# Reading a nanobody interface on a thioesterase-like protein

The surface this nanobody covers consists mainly of β-strands and neighboring helices. It belongs to a fluoroacetyl-CoA-specific thioesterase-like domain-containing protein from Bacillales.

Target sequence: MNVATGQSVVMTHIVEEKDLATNWRNDVPVLATPILLWLSEIACMKAIEQEISTDMMTVGYSHHSRHQAASSLGEEVTITATLTRVENKKLCFDVVAHDTNGEIFKGEHERFLIDKNKFLEKLSKKERRNG

Starting nanobody: QVQLVESGGGLVQAGDSLTLSCAASGRTSSVAIYGWFRQHPGKEREFVASINRVIDITYYADSVKGRFTISRDDVKNMVYLQMNSLKPEDTAVYYCAALKIIPFGDPKPPQYYWGQGTQVTVSS

Structure prediction before any mutation:
């Protein structure tokens, strides 16, 4: 495997109205946890983007994290993703996010490296059998 | 846009200590992470340590944890790697690296800026 530990990215995001928990059936107008999890996954993918071939991709496997503080509309959130461990096809990342008031999110995220064509073939085979 | 110059490499004995320095210049205000990587003969470059300037978090490769310490001096634009209890396995060319912060959705891939490297040789 050509994906090396230490690959990293630091990304910024300005909290937009579409990101707020009010769009997720909560009355609290702050950055929604599912959005931050999504951003964290995108950061992990970005961190290793140059290390994987176009025939390969990664899929989310697990999260173990905490969203510890709220961020309001218009706040700048900074997300750091670092590949810390590679176990065969499993890529393990540390993710930390902060806003101007401090750390808001910390945890681990695991992704599984897969062959894109083989995965799509497997899905196509399932559809034909059911359809 | 960011230039990195390593210094402090050399020949030492197993068990010795050595400090590597990296001078950063150019457009350094947007650098989010400084790091050290190393390349053993015939092998690919591997991660050693990194320091995030924004949240002051450090990461270390398992092989150097407890022996190596990364630090920075933002006034001087310097990054350091303190290497203690050196082993022959630490013999490599050590590279300073910098990574700029990027906005979410930027189509450009994250790009490391690299120094030219400094040789560290640890004899038994």
């Amino acid at each position: 495997m050509n994906v090396a530990t230490g690959q990293s990215v630091v990304m910024t995001h300005i909290v937009e109205e579409k990101d707020l928990a009010t769009n997720w059936r909560n009355d609290v107008p702050v950055l929604a946890t599912p959005i931050l999890l999504w951003l964290s996954e995108i950061a992990c993918m970005k961190a290793i983007e140059q290390e994987i071939s176009t025939d390969m991709m990664t899929v989310g496997y697990s999260h173990h994290s905490r969203h510890q503080a709220a961020s309001s509309l218009g706040e700048e959130v900074t997300i750091t993703a670092t590949l810390t461990r590679v176990e065969n096809k499993k890529l393990c990342f540390d993710v930390v996010a902060h806003d101007t008031n401090g750390e808001i999110f910390k945890g681990e995220h695991e992704r599984f490296l897969i062959d894109k064509n083989k995965f799509l073939e497997k899905l196509s085979k399932k559809e034909r059998r059911n359809g | 846009q960011v230039q990195l110059v390593e210094s402090g490499g050399g020949l030492v004995q197993a068990g010795d200590s050595l400090t590597l320095s990296c001078a950063a210049s150019g457009r350094t205000s947007s650098v989010a992470i400084y790091g050290w990587f190393r390349q053993h003969p015939g092998k690919e470059r591997e991660f050693v340590a990194s320091i995030n300037r924004v949240i002051d978090i450090t990461y270390y490769a398992d092989s150097v944890k407890g022996r190596f310490t990364i630090s920075r001096d933002d006034v001087k634009n310097m990054v350091y790697l303190q290497m203690n209890s050196l082993k022959p396995e630490d013999t490599a060319v050590y590279y300073c690296a910098a990574l700029k912060i990027i906005p979410f959705g930027d189509p450009k891939p994250p790009q490391y800026y690299w120094g030219q490297g400094t040789q560290v040789t640890v004899s038994s």

All structures and outcomes here are predictions from models, with no experimental test behind them. Numbering is sequential along each chain, not by an antibody scheme. Each round changes the nanobody and compares the result with the baseline, the best design so far.

## CDR3 and CDR2 at the strands and helices

Problem: What does I102R in CDR3 do?

Solution: It is computed to be unfavorable. I102 packs against target V9, M11 and K46, while arginine keeps only the backbone hydrogen bonds to target V10 and T12. Binder K108 also loses its bond to target K46. A positive charge probably suits this largely nonpolar spot beside a lysine poorly.

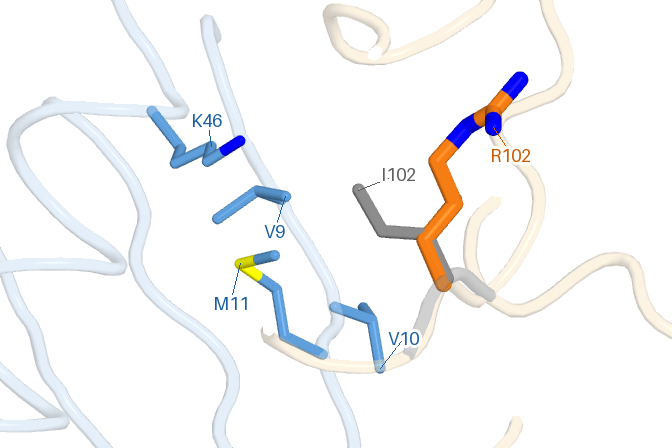
I102R near target V9, V10, M11 and K46, with the old side chain gray, the new one orange and target residues blue. The close-ups each come from a single predicted structure, whose polar contacts are dashed; the text follows the consensus of the predictions, so the two can differ.

Problem: How does I57L in CDR2 fare with P110G in CDR3?

Solution: The pair comes out far behind, with no reliable pose predicted. In the baseline, I57 only grazes target V96, whereas P110 rests on target V9 and K46. Glycine may remove both packing and loop rigidity, but neither change is tested alone.

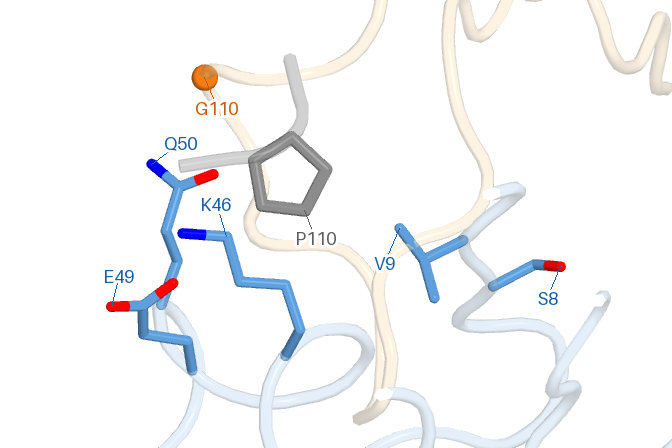
P110G, laid onto the earlier pose, near target V9, K46 and Q50.

Problem: What happens with I102T?

Solution: The modelled interaction gets weaker. Threonine preserves the backbone bonds but loses the packing on target V9, M11 and K46, and binder I101 slips off target V10. Although branched like isoleucine, it seems too small or too polar.

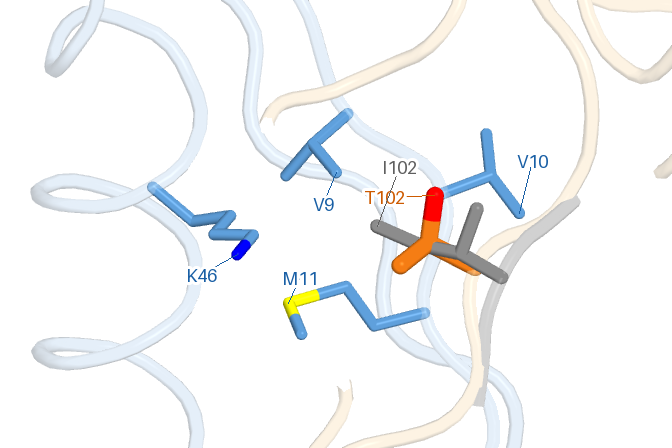
I102T near target V9, V10, M11 and K46.

Problem: What follows from D106Y in CDR3?

Solution: It comes out ahead in the prediction and joins the baseline. Either residue makes a backbone hydrogen bond with target K46. Binder P109 gains contact with target E49, while I102 loses target M11. The ring has no evident packing partner, so the contacts leave the gain unexplained.

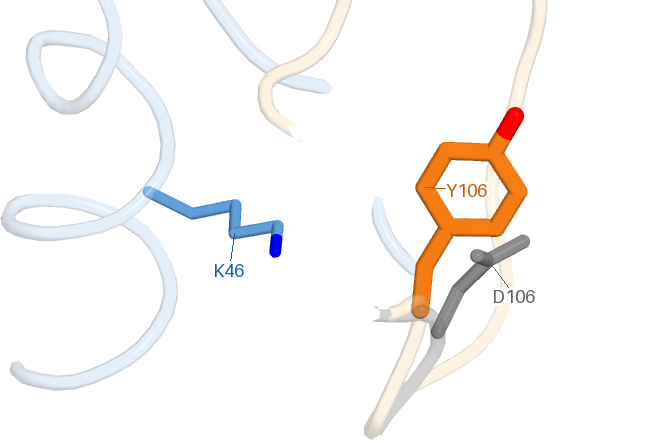
D106Y beside target K46.

## CDR3 and CDR1 along target V10 to H13

Problem: What is the effect of I101E with F104N, both in CDR3?

Solution: The prediction is essentially level, and neither is kept. E101 contacts target V10 and T12, as isoleucine does. N104 gives up the ring's packing on target H13, W38, L39 and I42, retains M11 and the backbone bond to T12, and adds a hydrogen bond to H13. That bond may offset the lost packing.

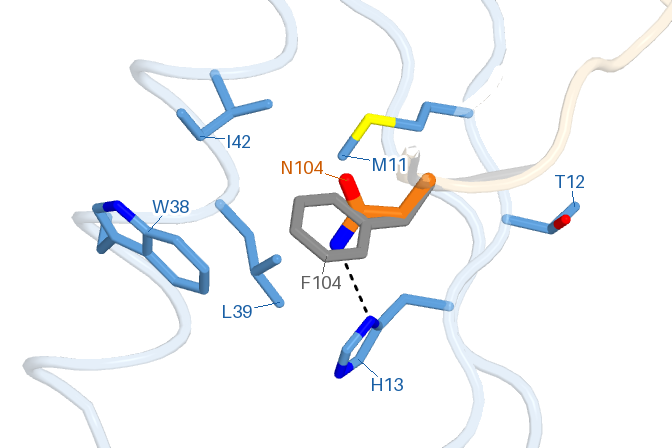
F104N among target M11, H13, W38, L39 and I42.

Problem: And if F104N accompanies A32G in CDR1?

Solution: This pair is computed to be favorable, and both enter the baseline. N104 makes the same trade as before. Without alanine's methyl group, position 32 only brushes target V10, and binder L99 now reaches target V9. Glycine might let the loops settle differently, though its share is not isolated.

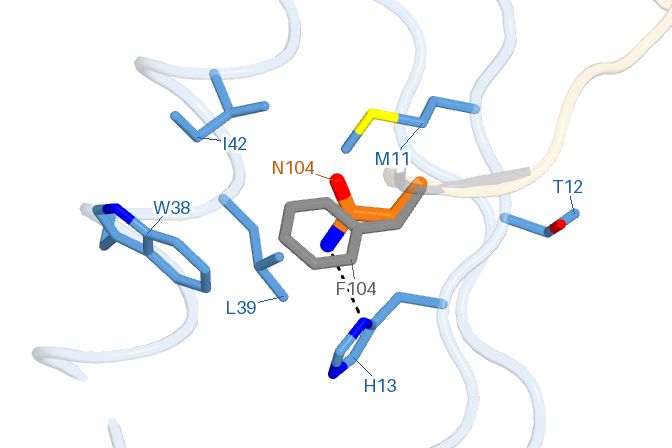
F104N near target M11, T12, H13 and W38.

## Across the strand surface

Problem: How do Y59L in CDR2 and L99G in CDR3 perform?

Solution: The modelled interaction gets much weaker. Y59 spans target T82, T84 and D94, but leucine reaches only T82. Glycine abandons L99's packing on target S8 and V9. Neighboring CDR2 contacts with target V96 and H98 also thin out, and new contacts elsewhere apparently cannot compensate. Either truncation could be responsible.

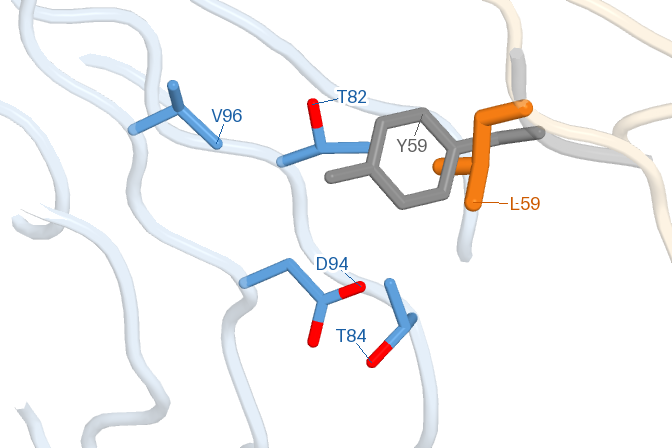
Y59L near target T82, T84, D94 and V96.

Problem: What about I101M with Y112L, both in CDR3?

Solution: They are computed to be strongly unfavorable, and no dependable pose emerges. In the baseline, I101 lies against target V10, while Y112 skims target G6 and S8. Flexible methionine or the missing ring could unsettle the loop, but the cause remains uncertain.

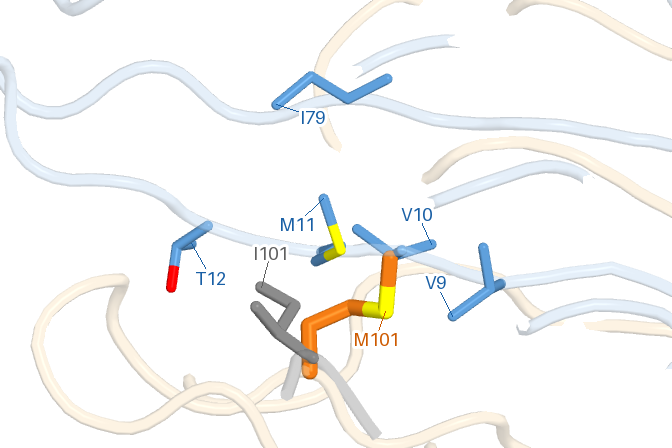
I101M, laid onto the earlier pose, near target V9, V10 and T12.

Problem: What results from G32A in CDR1 plus P103N in CDR3?

Solution: The design falls far behind in the prediction. Alanine regains target V10, and position 103 stays in marginal contact with target M11 and T12. Binder L99 loses target V9, and K108 loses its bond to target K46. Proline may hold CDR3 in shape, although its removal is not separated from the alanine's return.

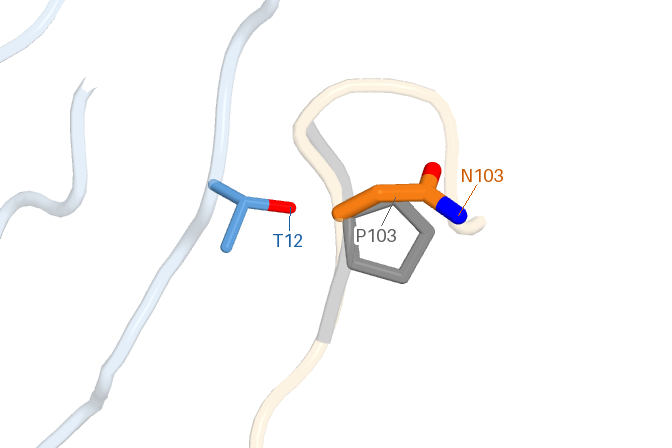
P103N beside target T12.

Problem: How does I57L in CDR2 do with N104Q in CDR3?

Solution: The modelled interaction gets stronger, and both are carried forward. Leucine keeps target V96 and adds T80. The longer glutamine preserves asparagine's contacts, including the bond to target H13, and reaches target L39. Both extend the packing, so this round alone cannot divide the credit.

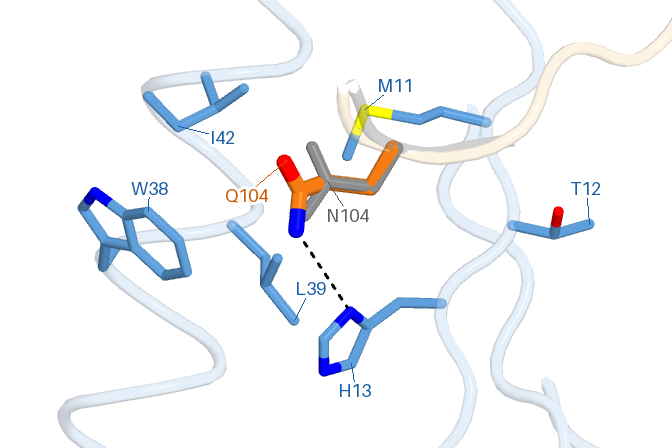
N104Q among target M11, T12, H13 and L39.

Problem: What does I101V in CDR3 do?

Solution: It makes little difference to the prediction, and I101 stays. Valine still packs on target V10, and framework F47 picks up target T5. Isoleucine's extra carbon appears dispensable here.

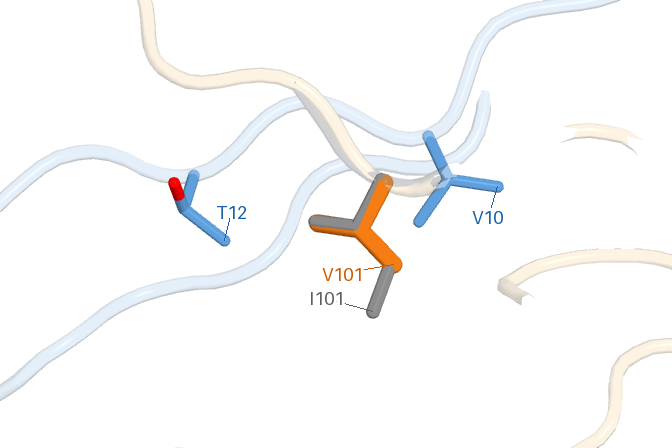
I101V near target V10 and T12.

Problem: What comes of I55R in CDR2 with I102V in CDR3?

Solution: The combination is computed to be very unfavorable. Arginine retains target H98 but loses V96, and binder L57 leaves target T80. Valine keeps its backbone bonds but no longer packs on target V9 and K46. That loss echoes the earlier changes at 102, though R55 may contribute too.

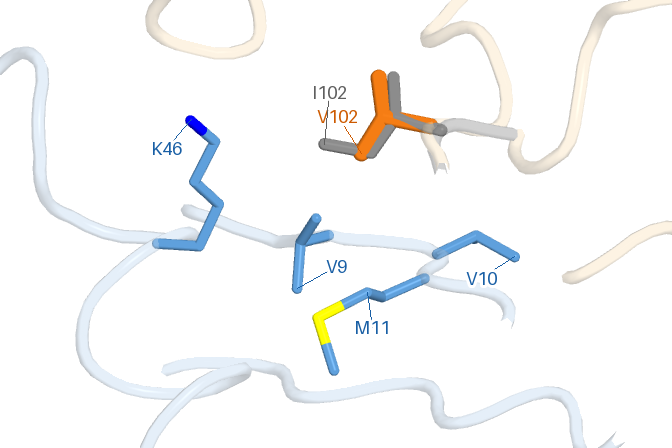
I102V near target V9, V10, M11 and K46.

## Polar and aromatic contacts in CDR2 and CDR3

Problem: What happens with Q104N alone?

Solution: The modelled interaction is about as strong as before, and Q104 stays. Asparagine loses target L39 but retains M11 and the bonds to T12 and H13. The extra reach seems to matter little, which points to I57L as the likelier source of their joint gain.

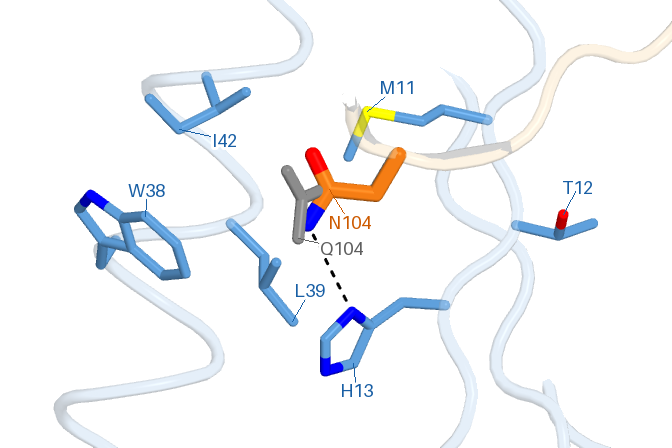
Q104N among target M11, T12, H13 and L39.

Problem: How does Y59L in CDR2 fare with Y112L in CDR3?

Solution: It comes out far behind in the prediction. L59 keeps only target T82, losing T84 and D94, with which the baseline tyrosine now hydrogen-bonds. L112 has no persistent target contact. Binder L57 also loses target T80 and V96, and V54 shifts from target H98 to T78. The tyrosine at 59 may steady CDR2, but neither change is isolated.

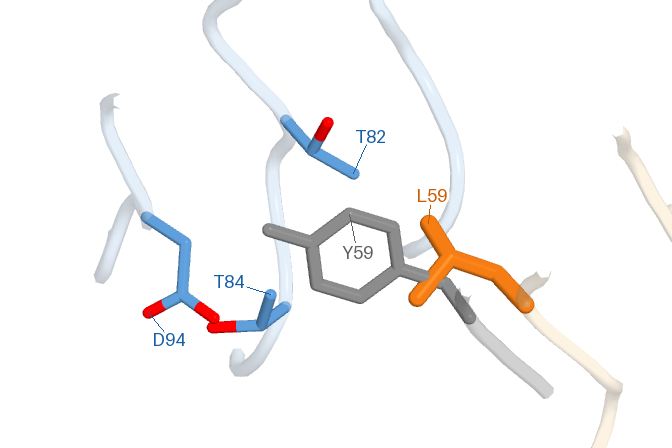
Y59L near target T82, T84 and D94.

Problem: What is the effect of K108R in CDR3?

Solution: It is computed to be roughly neutral and is not kept. The hydrogen bond with target K46 uses the backbone and survives, which probably explains why another long, positive side chain serves equally. Framework F47 again touches target T5.

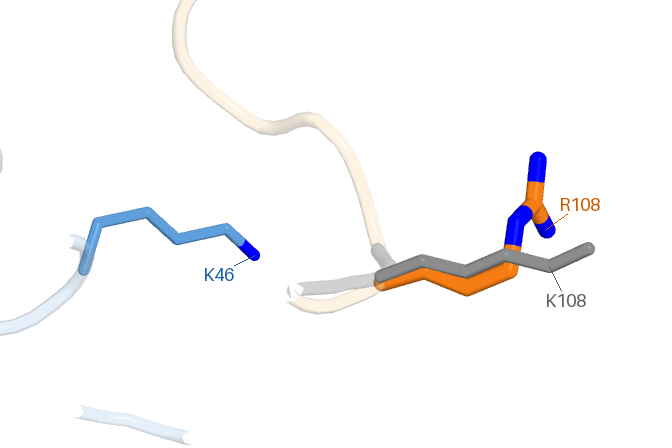
K108R beside target K46.

Problem: What about N52D in CDR2 with I102A in CDR3?

Solution: The pair is computed to be highly unfavorable, leaving no trustworthy pose. In the baseline, N52 hydrogen-bonds to target T80, and I102 packs on target V9 and K46. Aspartate replaces a potential hydrogen-bond donor with a negative charge, and alanine removes most of a nonpolar side chain. Either could matter.

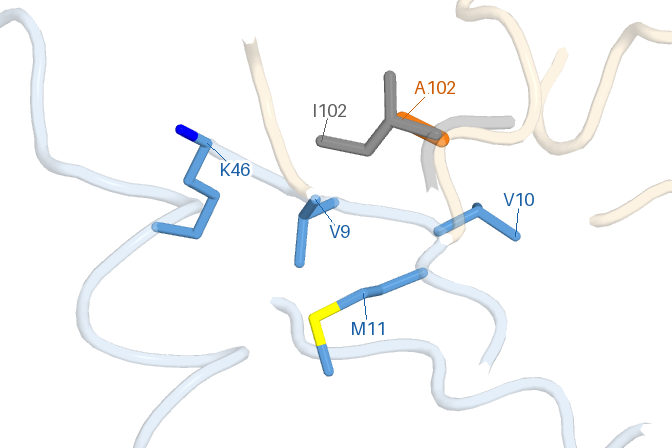
I102A, laid onto the earlier pose, near target V9, V10, M11 and K46.

## What this target wants

The best design carries A32G, I57L, F104Q and D106Y. It comes out far ahead of the start in the prediction, with a confidently modelled interface.

Best design: QVQLVESGGGLVQAGDSLTLSCAASGRTSSVGIYGWFRQHPGKEREFVASINRVIDLTYYADSVKGRFTISRDDVKNMVYLQMNSLKPEDTAVYYCAALKIIPQGYPKPPQYYWGQGTQVTVSS

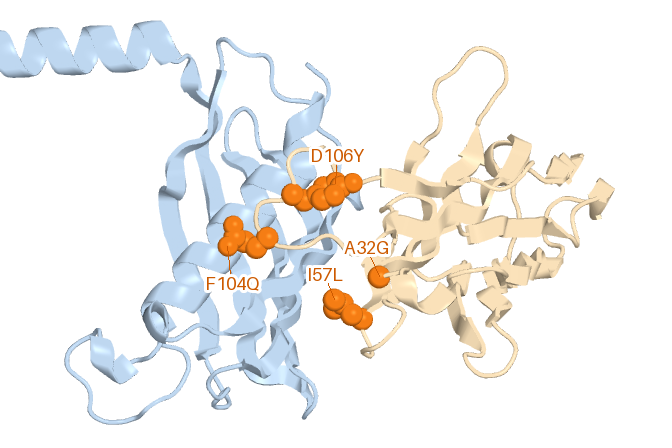
The whole final complex, target pale blue and binder pale orange, with side chains that differ from the start as orange spheres.

The predictions favor a CDR3 whose backbone at 102 and 104 pairs with target V10 and T12. Position 102 does best with nonpolar isoleucine against target V9 and K46, and arginine and threonine each fall behind. At 104, either asparagine or glutamine can hydrogen-bond to target H13. Tyrosine is favored over aspartate at 106 for unclear reasons, while 101 tolerates valine and 108 arginine.

In CDR2, the favored arrangement has nonpolar I55 and L57 over target V96, N52 bonded to target T80, and aromatic Y59 across target T82, T84 and D94. Glycine at 32 is favored only on evidence from paired changes.

The predictions also argue against shrinking Y59, L99, I102 or Y112, replacing P103 or P110, and adding charge at 52 or 55. Apart from those at 102, these cautions rest wholly on paired changes, so each individual cost remains uncertain.